Target, the osmotically inducible protein OsmC from Bacteroidota: MKVSLNWKEALAFDATGEDGHVVRIDTSKESGGLDSGMNPKRLLLASLCGCSAIDVIDILNKMKVTFSKLEVTAEADQTEEHPKTFTHIDLVYHCDVQPEDEDKLKRAVSLSMDKYCGISAMLAKHCPINYSTQLI

Starting design, a 94-residue minibinder: GLEELRELLERLEAAYAGVEQGDHAAEDEFVDLMFEFYGEASEAYPGLLDEEEFFRLLDETEEYWGKDKQKMLEAMKEFIEFAKELIAAAEAAQ

A model of the two together, with the target as the first chain:
């Protein structure tokens, strides 16, 4: 697996995968950036959400569970001193499965976060990761 | 229905054999098939599907997935028997 990062201007970069897909990395104007892309630490949280959400959707589809909406949010606090690292991460999975399928949603989430998701496994060695589900 | 469940059982048995021969991709395929079997059984025969037993067997399979080949094979074999019993009950109900 390979990613190439190319500086564009100021603090803005394009990250390109081997498949040619591109993600813009930047920072806020308060930090000297252009606010033109995702902050690196927020991108790490987005990658965790995405890695897990793919698992959850795949599992629910295989189990023939009906849903039409899934939103995953991740929140994290950081240390006050440098290097600022995450002290914990909290994920919430918002999904419109029927009430009788809530246990299947919870199972899909726990399987992803505890077994399948490589990003979760890597980050869990650094800090606690908590996850919960909420029916919408 | 019943034809789909029989096809899934054949694929479960094929994946089991693959794991015996050292094919790690067959472990992943077996777990995917467990979910597919659940989906088909719950749709076609909800009254025959013991969901608590399904999730117990899933937990046992995943405990050893990618970690202990022999113990995973034992858990996989137990799931195959679970699938056979459900199919047999569905056949008897026709």
């Amino acid at each position: 697996m390979k990613v190439s990062l190319n500086w564009k201007e100021a603090l803005a970069f394009d990250a390109t995968g081997e498949d040619g897909h591109v993600v813009r990395i930047d920072t806020s104007k308060e930090s000297g950036g252009l606010d033109s892309g995702m902050n690196p630490k927020r991108l790490l949280l987005a990658s965790l959400c995405g890695c897990s959400a793919i698992d959850v959707i795949d599992i629910l589809n295989k189990m023939k569970v009906t849903f039409s909406k899934l939103e995953v949010t991740a929140e994290a606090d950081q240390t006050e001193e440098h290097p600022k690292t995450f002290t914990h991460i909290d994920l919430v999975y918002h999904c419109d499965v029927q009430p009788e399928d809530e246990d299947k949603l919870k199972r899909a989430v726990s399987l992803s976060m505890d077994k399948y998701c490589g990003i979760s496994a890597m980050l869990a060695k650094h800090c606690p990761i908590n996850y919960s589900t909420q029916l919408i | 229905g019943l034809e789909e469940l029989r096809e899934l059982l054949e694929r479960l048995e094929a994946a089991y054999a693959g794991v015996e021969q050292g094919d790690h991709a067959a472990e992943d395929e077996f777990v995917d098939l467990m979910f597919e079997f659940y989906g088909e059984a719950s749709e076609a025969y909800p009254g025959l599907l013991d969901e608590e037993e399904f999730f117990r067997l899933l937990d046992e399979t995943e405990e050893y997935w990618g970690k202990d080949k022999q113990k995973m094979l034992e858990a996989m074999k137990e799931f195959i028997e679970f699938a056979k019993e459900l199919i047999a009950a569905a056949e008897a109900a026709q």

The site on the target is mostly helical. Ile59, Met63, Leu111 and Tyr116 offer hydrophobic surface, accompanied by one acid, Asp58, and many basic residues: Lys62, Lys64 in a loop, Lys104, Arg107 and Lys115. The binder meets this site with helix 2, helix 3 and the loop that follows. All structures and binding outcomes described here are computed predictions, not measurements.

Step 1 is p.Phe35Leu/p.Glu36Val, in binder helix 2. Phe35 lies against target Ile59, Lys62, Met63, Leu111 and Tyr116, and Glu36 against Lys62. Predicted affinity rises, and this variant becomes the best design so far. Leu35 keeps Ile59, Met63 and Leu111, while Val36 stays on Lys62. Elsewhere, binder Leu58 and Glu62 reach target Arg107, and binder Asp32 is no longer close to the like charge of target Asp58. The smaller leucine may let the helices settle better, though neither swap is tested alone here.

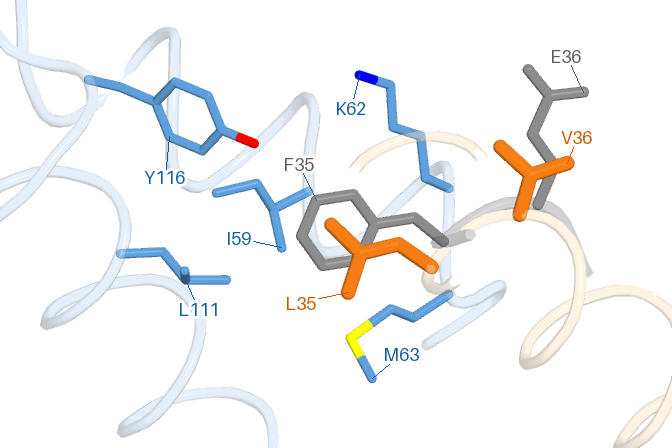
The p.Phe35Leu/p.Glu36Val swaps, with old side chains gray, new ones orange, and target Ile59, Lys62, Met63, Leu111 and Tyr116 blue. Each close-up shows one of several predicted models, with close polar atoms joined by dashes; only those that persist from model to model count as bonds in the text.

Step 2, p.Trp65Phe, is in the loop after helix 3. The tryptophan rests on target Lys115 and Tyr116 and makes a backbone hydrogen bond to Lys115. The variant is predicted to bind worse and is dropped. Phe65 holds no stable contact with the target, and a hydrogen bond from binder Asp32 to Tyr116 also goes. The smaller ring probably cannot span the surface that the indole covers.

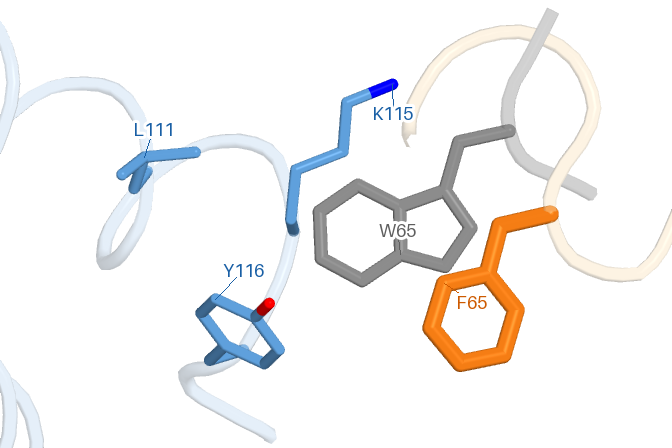
The p.Trp65Phe swap beside target Leu111, Lys115 and Tyr116.

Step 3 makes p.Glu43Ser in helix 2, where the glutamate lies along target Lys64 and forms a salt bridge with it. The swap is predicted to be tolerated, without gain, and is not kept. Ser43 only grazes the lysine. The bridge seems to be worth little, as is common for ion pairs that compete with water.

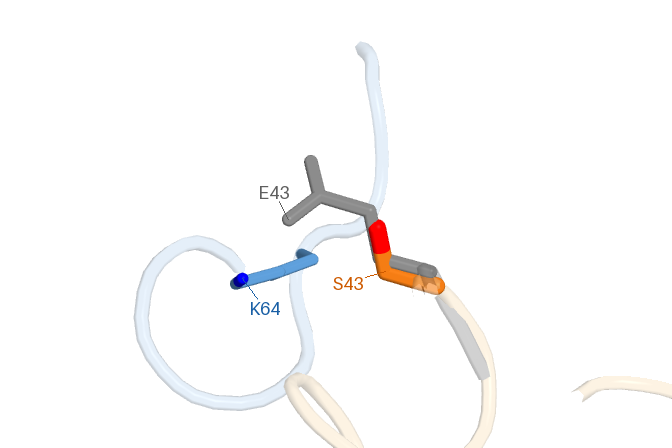
The p.Glu43Ser swap and target Lys64.

Step 4 combines p.Leu58Trp/p.Trp65Tyr. Leu58, in helix 3, touches target Arg107, and Trp65 covers Lys115 and Tyr116. Predicted affinity falls, so both swaps are discarded. Trp58 contacts target Leu111, while Tyr65 touches Lys115 without the hydrogen bond or the Tyr116 contact. Binder Leu35 loses Leu111, and binder Glu62 loses its bridge to Arg107. Removing the loop tryptophan is a plausible cause, given step 2, but the added bulk at 58 may contribute.

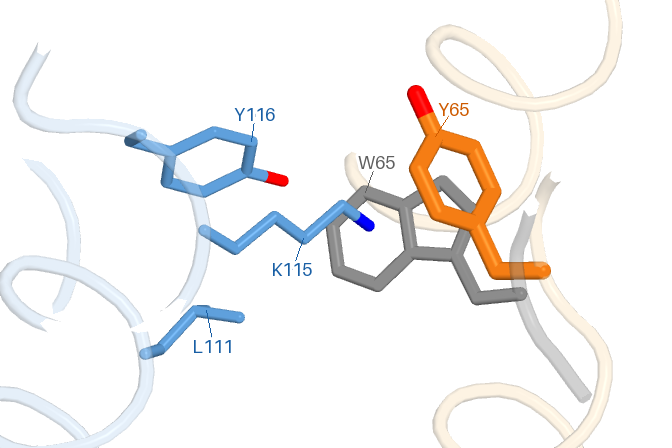
The p.Trp65Tyr swap with target Leu111, Lys115 and Tyr116.

Step 5 is p.Glu62Val in helix 3. The glutamate pairs with target Arg107 and leans on Leu111. This swap is predicted to be advantageous and is carried forward. Val62 sits against both Leu111 and Lys115, with a backbone hydrogen bond to Lys115, while the salt bridge and the contact of binder Leu58 with Arg107 disappear. A compact nonpolar side chain likely suits the leucine and the lysine's hydrocarbon stem well enough to outweigh the lost charge pair.

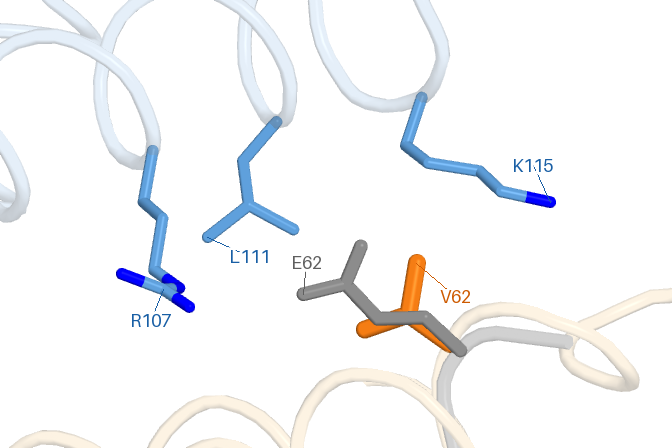
The p.Glu62Val swap among target Arg107, Leu111 and Lys115.

Step 6 introduces p.Ser42Phe/p.Glu51Leu. Ser42, in helix 2, makes glancing contact with target Met63, and Glu51, in helix 3, forms a salt bridge with Lys104. Predicted affinity decreases sharply, and the pair is set aside. Neither new side chain engages the target consistently, and binder Leu35 comes away from Leu111. The cost could come from the missing bridge, from fitting a ring where a serine was, or from both.

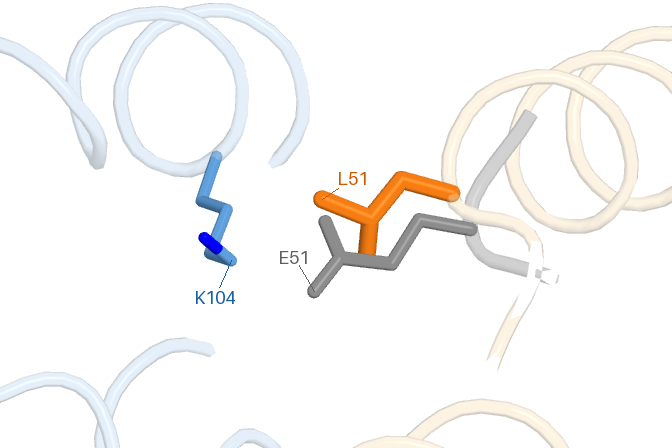
The p.Glu51Leu swap next to target Lys104.

Step 7 is p.Gly39Gln/p.Val62Trp. Gly39, in helix 2, just brushes target Lys62, Met63 and Lys64, while Val62 contacts Leu111 and Lys115. The pair is predicted to be severely damaging and is not kept. The binder can no longer be placed reliably on the target, so there are no new contacts to read. Both swaps add bulk at the interface, which suggests crowding at one position or both.

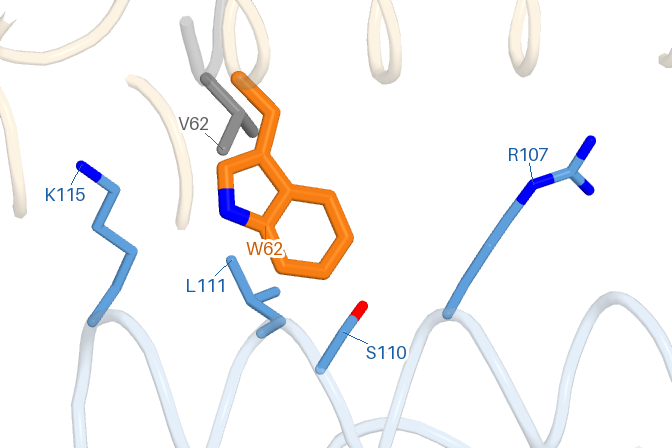
The p.Val62Trp swap with target Arg107, Ser110, Leu111 and Lys115.

Step 8, p.Val36Glu/p.Gly47Gln, restores the starting residue at 36 and alters a binder loop. Val36 touches target Lys62, and Gly47 has no regular partner on the target. Predicted affinity is essentially unchanged, and the best design so far stands. Glu36 lies on Lys62 as the valine does, and Gln47 stays out of the interface. This hints that the gain in step 1 owes more to Leu35 than to Val36.

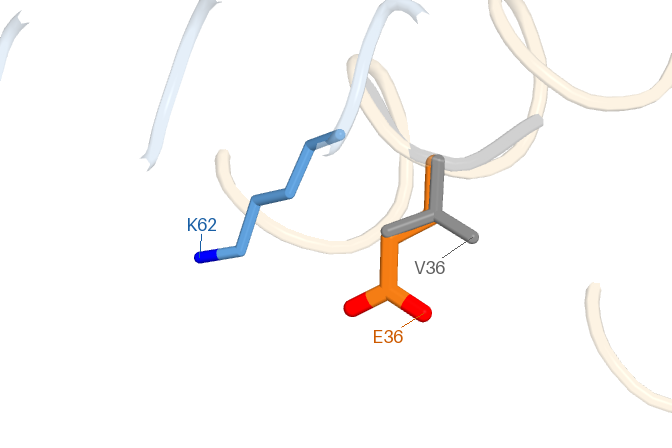
The p.Val36Glu swap beside target Lys62.

Step 9 adds a hydroxyl in helix 3 with p.Phe55Tyr. The phenylalanine nestles against target Met63, Lys104 and Arg107. The variant is predicted to bind worse, so Phe55 stays. Tyr55 touches target Asp103 and Arg107 but leaves Met63 and Lys104. The polar tip may be poorly accommodated near the methionine, shifting the ring away.

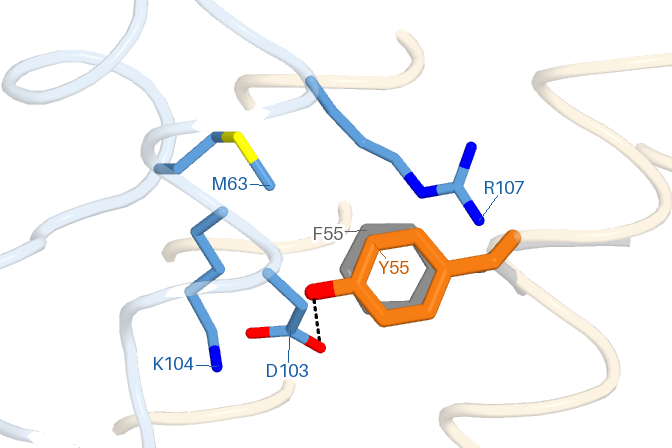
The p.Phe55Tyr swap among target Met63, Asp103, Lys104 and Arg107.

Step 10 is p.Gly39Asp, at the glycine that skims target Lys62, Met63 and Lys64. Predicted affinity falls steeply, and the swap is rejected. No trustworthy bound arrangement emerges, even though an acid might seem a good match for the nearby lysines. Helix 2 probably passes too close to the target here to leave room for such a side chain, which would also fit step 7.

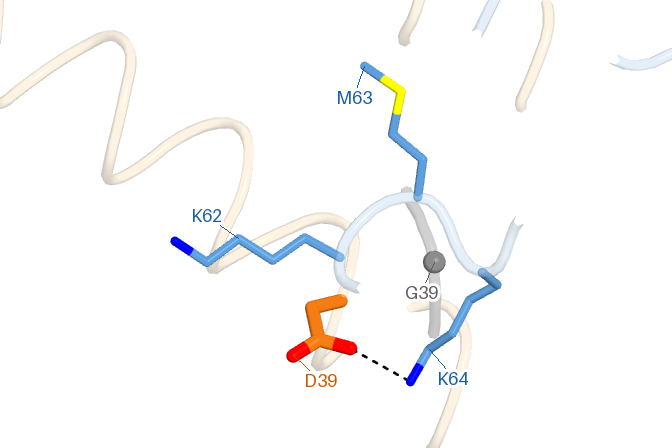
The p.Gly39Asp swap facing target Lys62, Met63 and Lys64.

Step 11 makes p.Tyr38Trp/p.Glu40Arg in helix 2. Tyr38 lies against target Met63 and Lys104 and hydrogen bonds to the latter, while Glu40 forms a salt bridge with Lys64. The variant is predicted to bind far worse and is dropped. Trp38 hardly reaches either partner, and Arg40 puts a positive charge against Lys64. Lost packing and charge repulsion are both plausible costs, and this step cannot separate them.

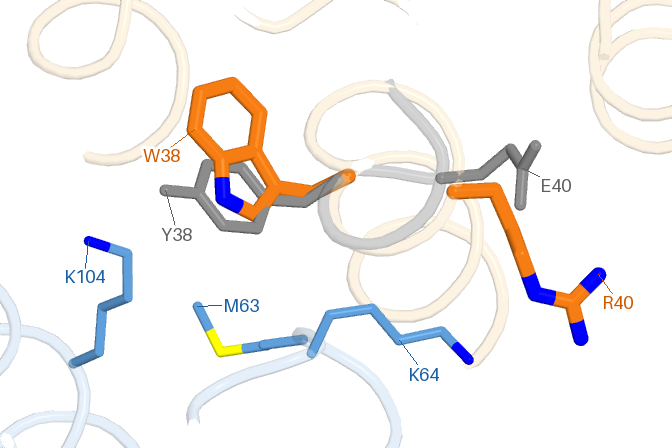
The p.Tyr38Trp/p.Glu40Arg swaps with target Met63, Lys64 and Lys104.

Step 12, p.Phe55Asn, replaces the ring that contacts target Met63, Lys104 and Arg107 with a small amide. Predicted affinity decreases, and the swap is not kept. Asn55 touches Arg107 and hydrogen bonds to it, and binder Leu58 regains that arginine too, but position 55 loses Met63 and Lys104. Tyrosine gives up the same partners, so nonpolar packing on them appears to be what makes phenylalanine useful.

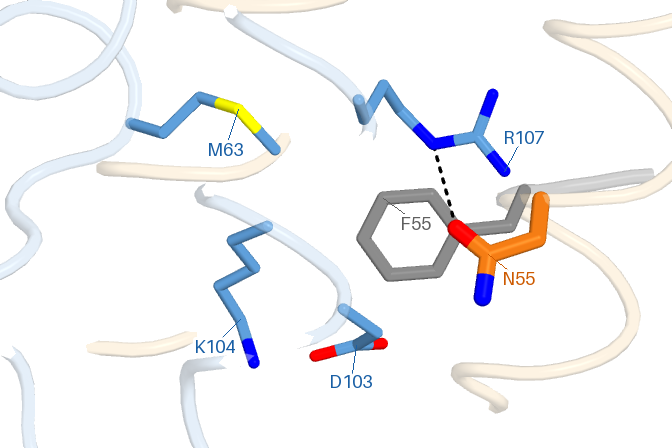
The p.Phe55Asn swap near target Met63, Asp103, Lys104 and Arg107.

Step 13 is p.Glu13Gln/p.Val36Glu. Glu13, in helix 1, is outside the interface, and Val36 rests on target Lys62. The pair is predicted to be tolerated, with no advantage, and is left behind. Gln13 finds no target partner and Glu36 keeps the Lys62 contact, in line with step 8.

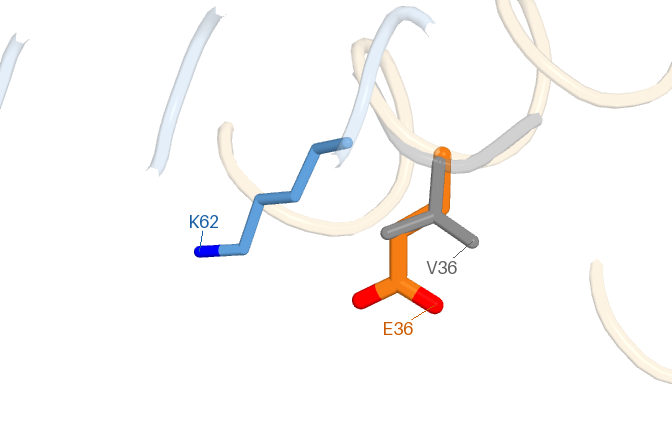
Target Lys62 and the binder's p.Val36Glu swap.

Step 14 removes a charge from helix 2 with p.Asp32Asn. The aspartate forms a salt bridge with target Lys62 and a hydrogen bond with Tyr116. Predicted affinity holds level, and Asp32 is retained. Asn32 hydrogen bonds to both residues, and binder Asp28 picks up a hydrogen bond to Tyr116. Neutral polar contacts seem able to stand in for the charge pair.

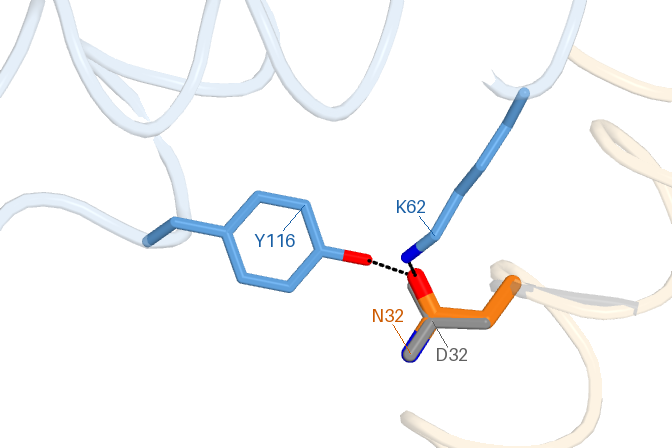
The p.Asp32Asn swap with target Lys62 and Tyr116.

Step 15 is p.Glu10Ala/p.Val36Glu. Glu10, in helix 1, makes no lasting contact with the target, while Val36 meets Lys62. The variant is predicted to bind about as well as the best design so far and does not replace it. Ala10 stays clear of the target, and Glu36 again lies along Lys62. Either residue at 36 apparently provides enough surface for that lysine.

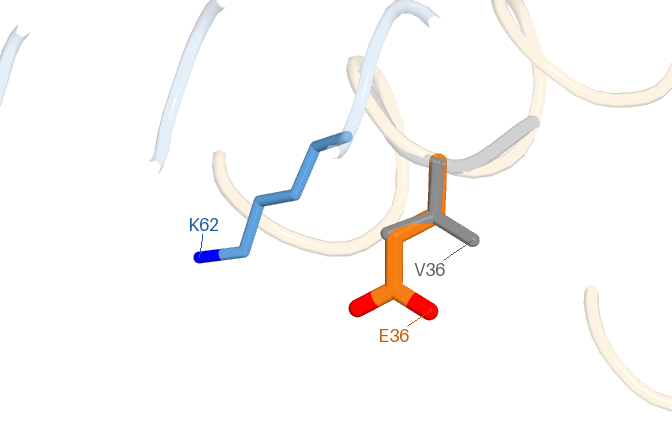
The p.Val36Glu swap shown against target Lys62.

Step 16 changes two loop residues, p.Trp65Phe/p.Lys67Tyr. Trp65 lies across target Lys115 and Tyr116, and Lys67 sits near the like charge of Lys115. The combination is predicted to be damaging and is discarded. Phe65 touches only Tyr116, and Tyr67 has no settled contact. Binder Leu35 also loses target Leu111, and binder Phe55 loses Lys104. Any relief from charge repulsion seems too small to make up for the missing tryptophan.

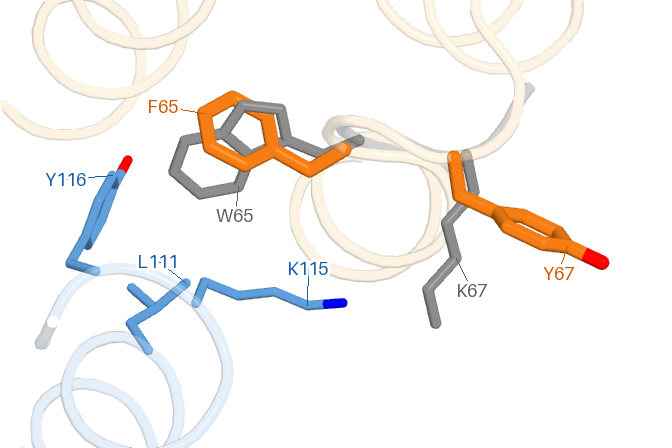
The p.Trp65Phe/p.Lys67Tyr swaps beside target Leu111, Lys115 and Tyr116.

Step 17 reverses a charge in helix 2 with p.Asp28Lys. In the best design so far, the aspartate has no persistent target contact. Predicted affinity increases, and the swap is kept. Lys28 lies against target Tyr116, binder Val31 takes over Leu111 from Leu35, and Leu35 gains target Lys62. The salt bridge from binder Asp32 to Lys62 and the hydrogen bond from binder Tyr38 to Lys104 are lost. The long lysine chain on the aromatic ring, together with repacking along helix 2, may more than repay those polar contacts.

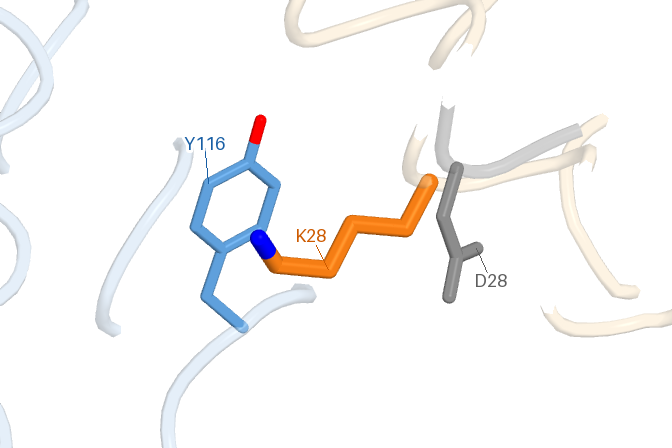
The p.Asp28Lys swap and target Tyr116.

Step 18, p.Glu43Arg, reverses the charge of a helix 2 glutamate that touches and pairs with target Lys64. Predicted affinity stays about the same, and the swap is not adopted. Arg43 still lies along Lys64 despite the like charge. Together with step 3, this suggests that charge matters little at position 43.

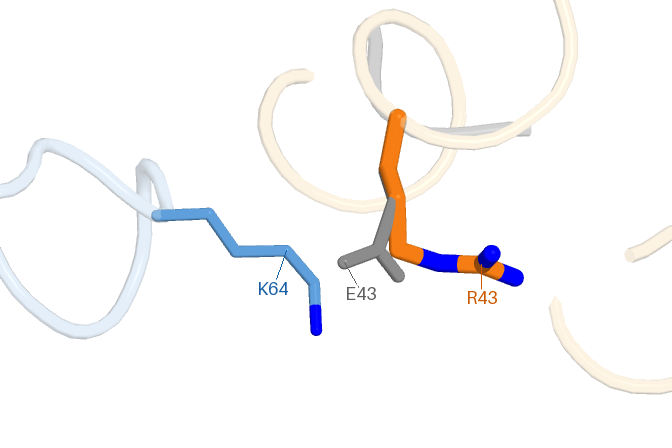
The p.Glu43Arg swap beside target Lys64.

The best design overall comes from step 17. It carries p.Asp28Lys/p.Phe35Leu/p.Glu36Val/p.Glu62Val, has a confidently modelled interface, and is predicted to bind far better than the start.

Final design: GLEELRELLERLEAAYAGVEQGDHAAEKEFVDLMLVFYGEASEAYPGLLDEEEFFRLLDETVEYWGKDKQKMLEAMKEFIEFAKELIAAAEAAQ

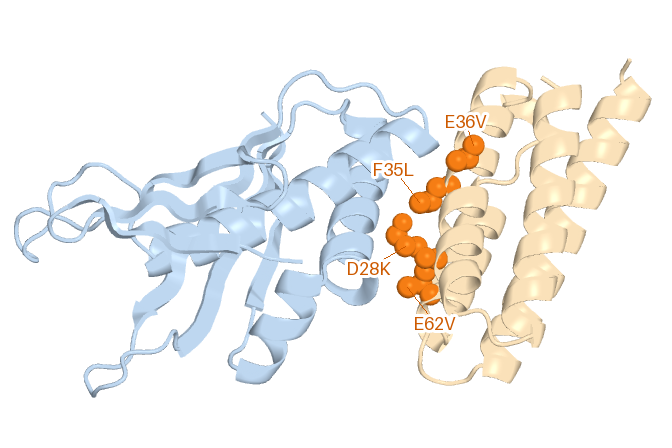
The whole final complex, with the target pale blue, the binder pale orange and the side chains that differ from the start as orange spheres.

Against this target, the predictions favor well-fitted nonpolar packing more than added negative charge, despite the basic site. On the binder, that means leucine at 35 against target Ile59, Lys62 and Met63, phenylalanine at 55 against Met63, Lys104 and Arg107, and valine at 62 against Leu111 and Lys115. They also favor tryptophan at 65 across target Lys115 and Tyr116, and lysine over aspartate at 28, next to Tyr116. Binder position 32 accepts either aspartate or asparagine as a hydrogen-bonding partner, and positions 36 and 43 tolerate the alternatives tried.

The predictions disfavor smaller rings at binder position 65, polar groups at 55 and, most strongly among single swaps, replacing Gly39 with aspartate, so that glycine is best left in place. Binder Tyr38, Glu40, Ser42 and Glu51 are also safer kept, as is a compact side chain at 62, although the evidence against changing or enlarging them comes only from paired swaps.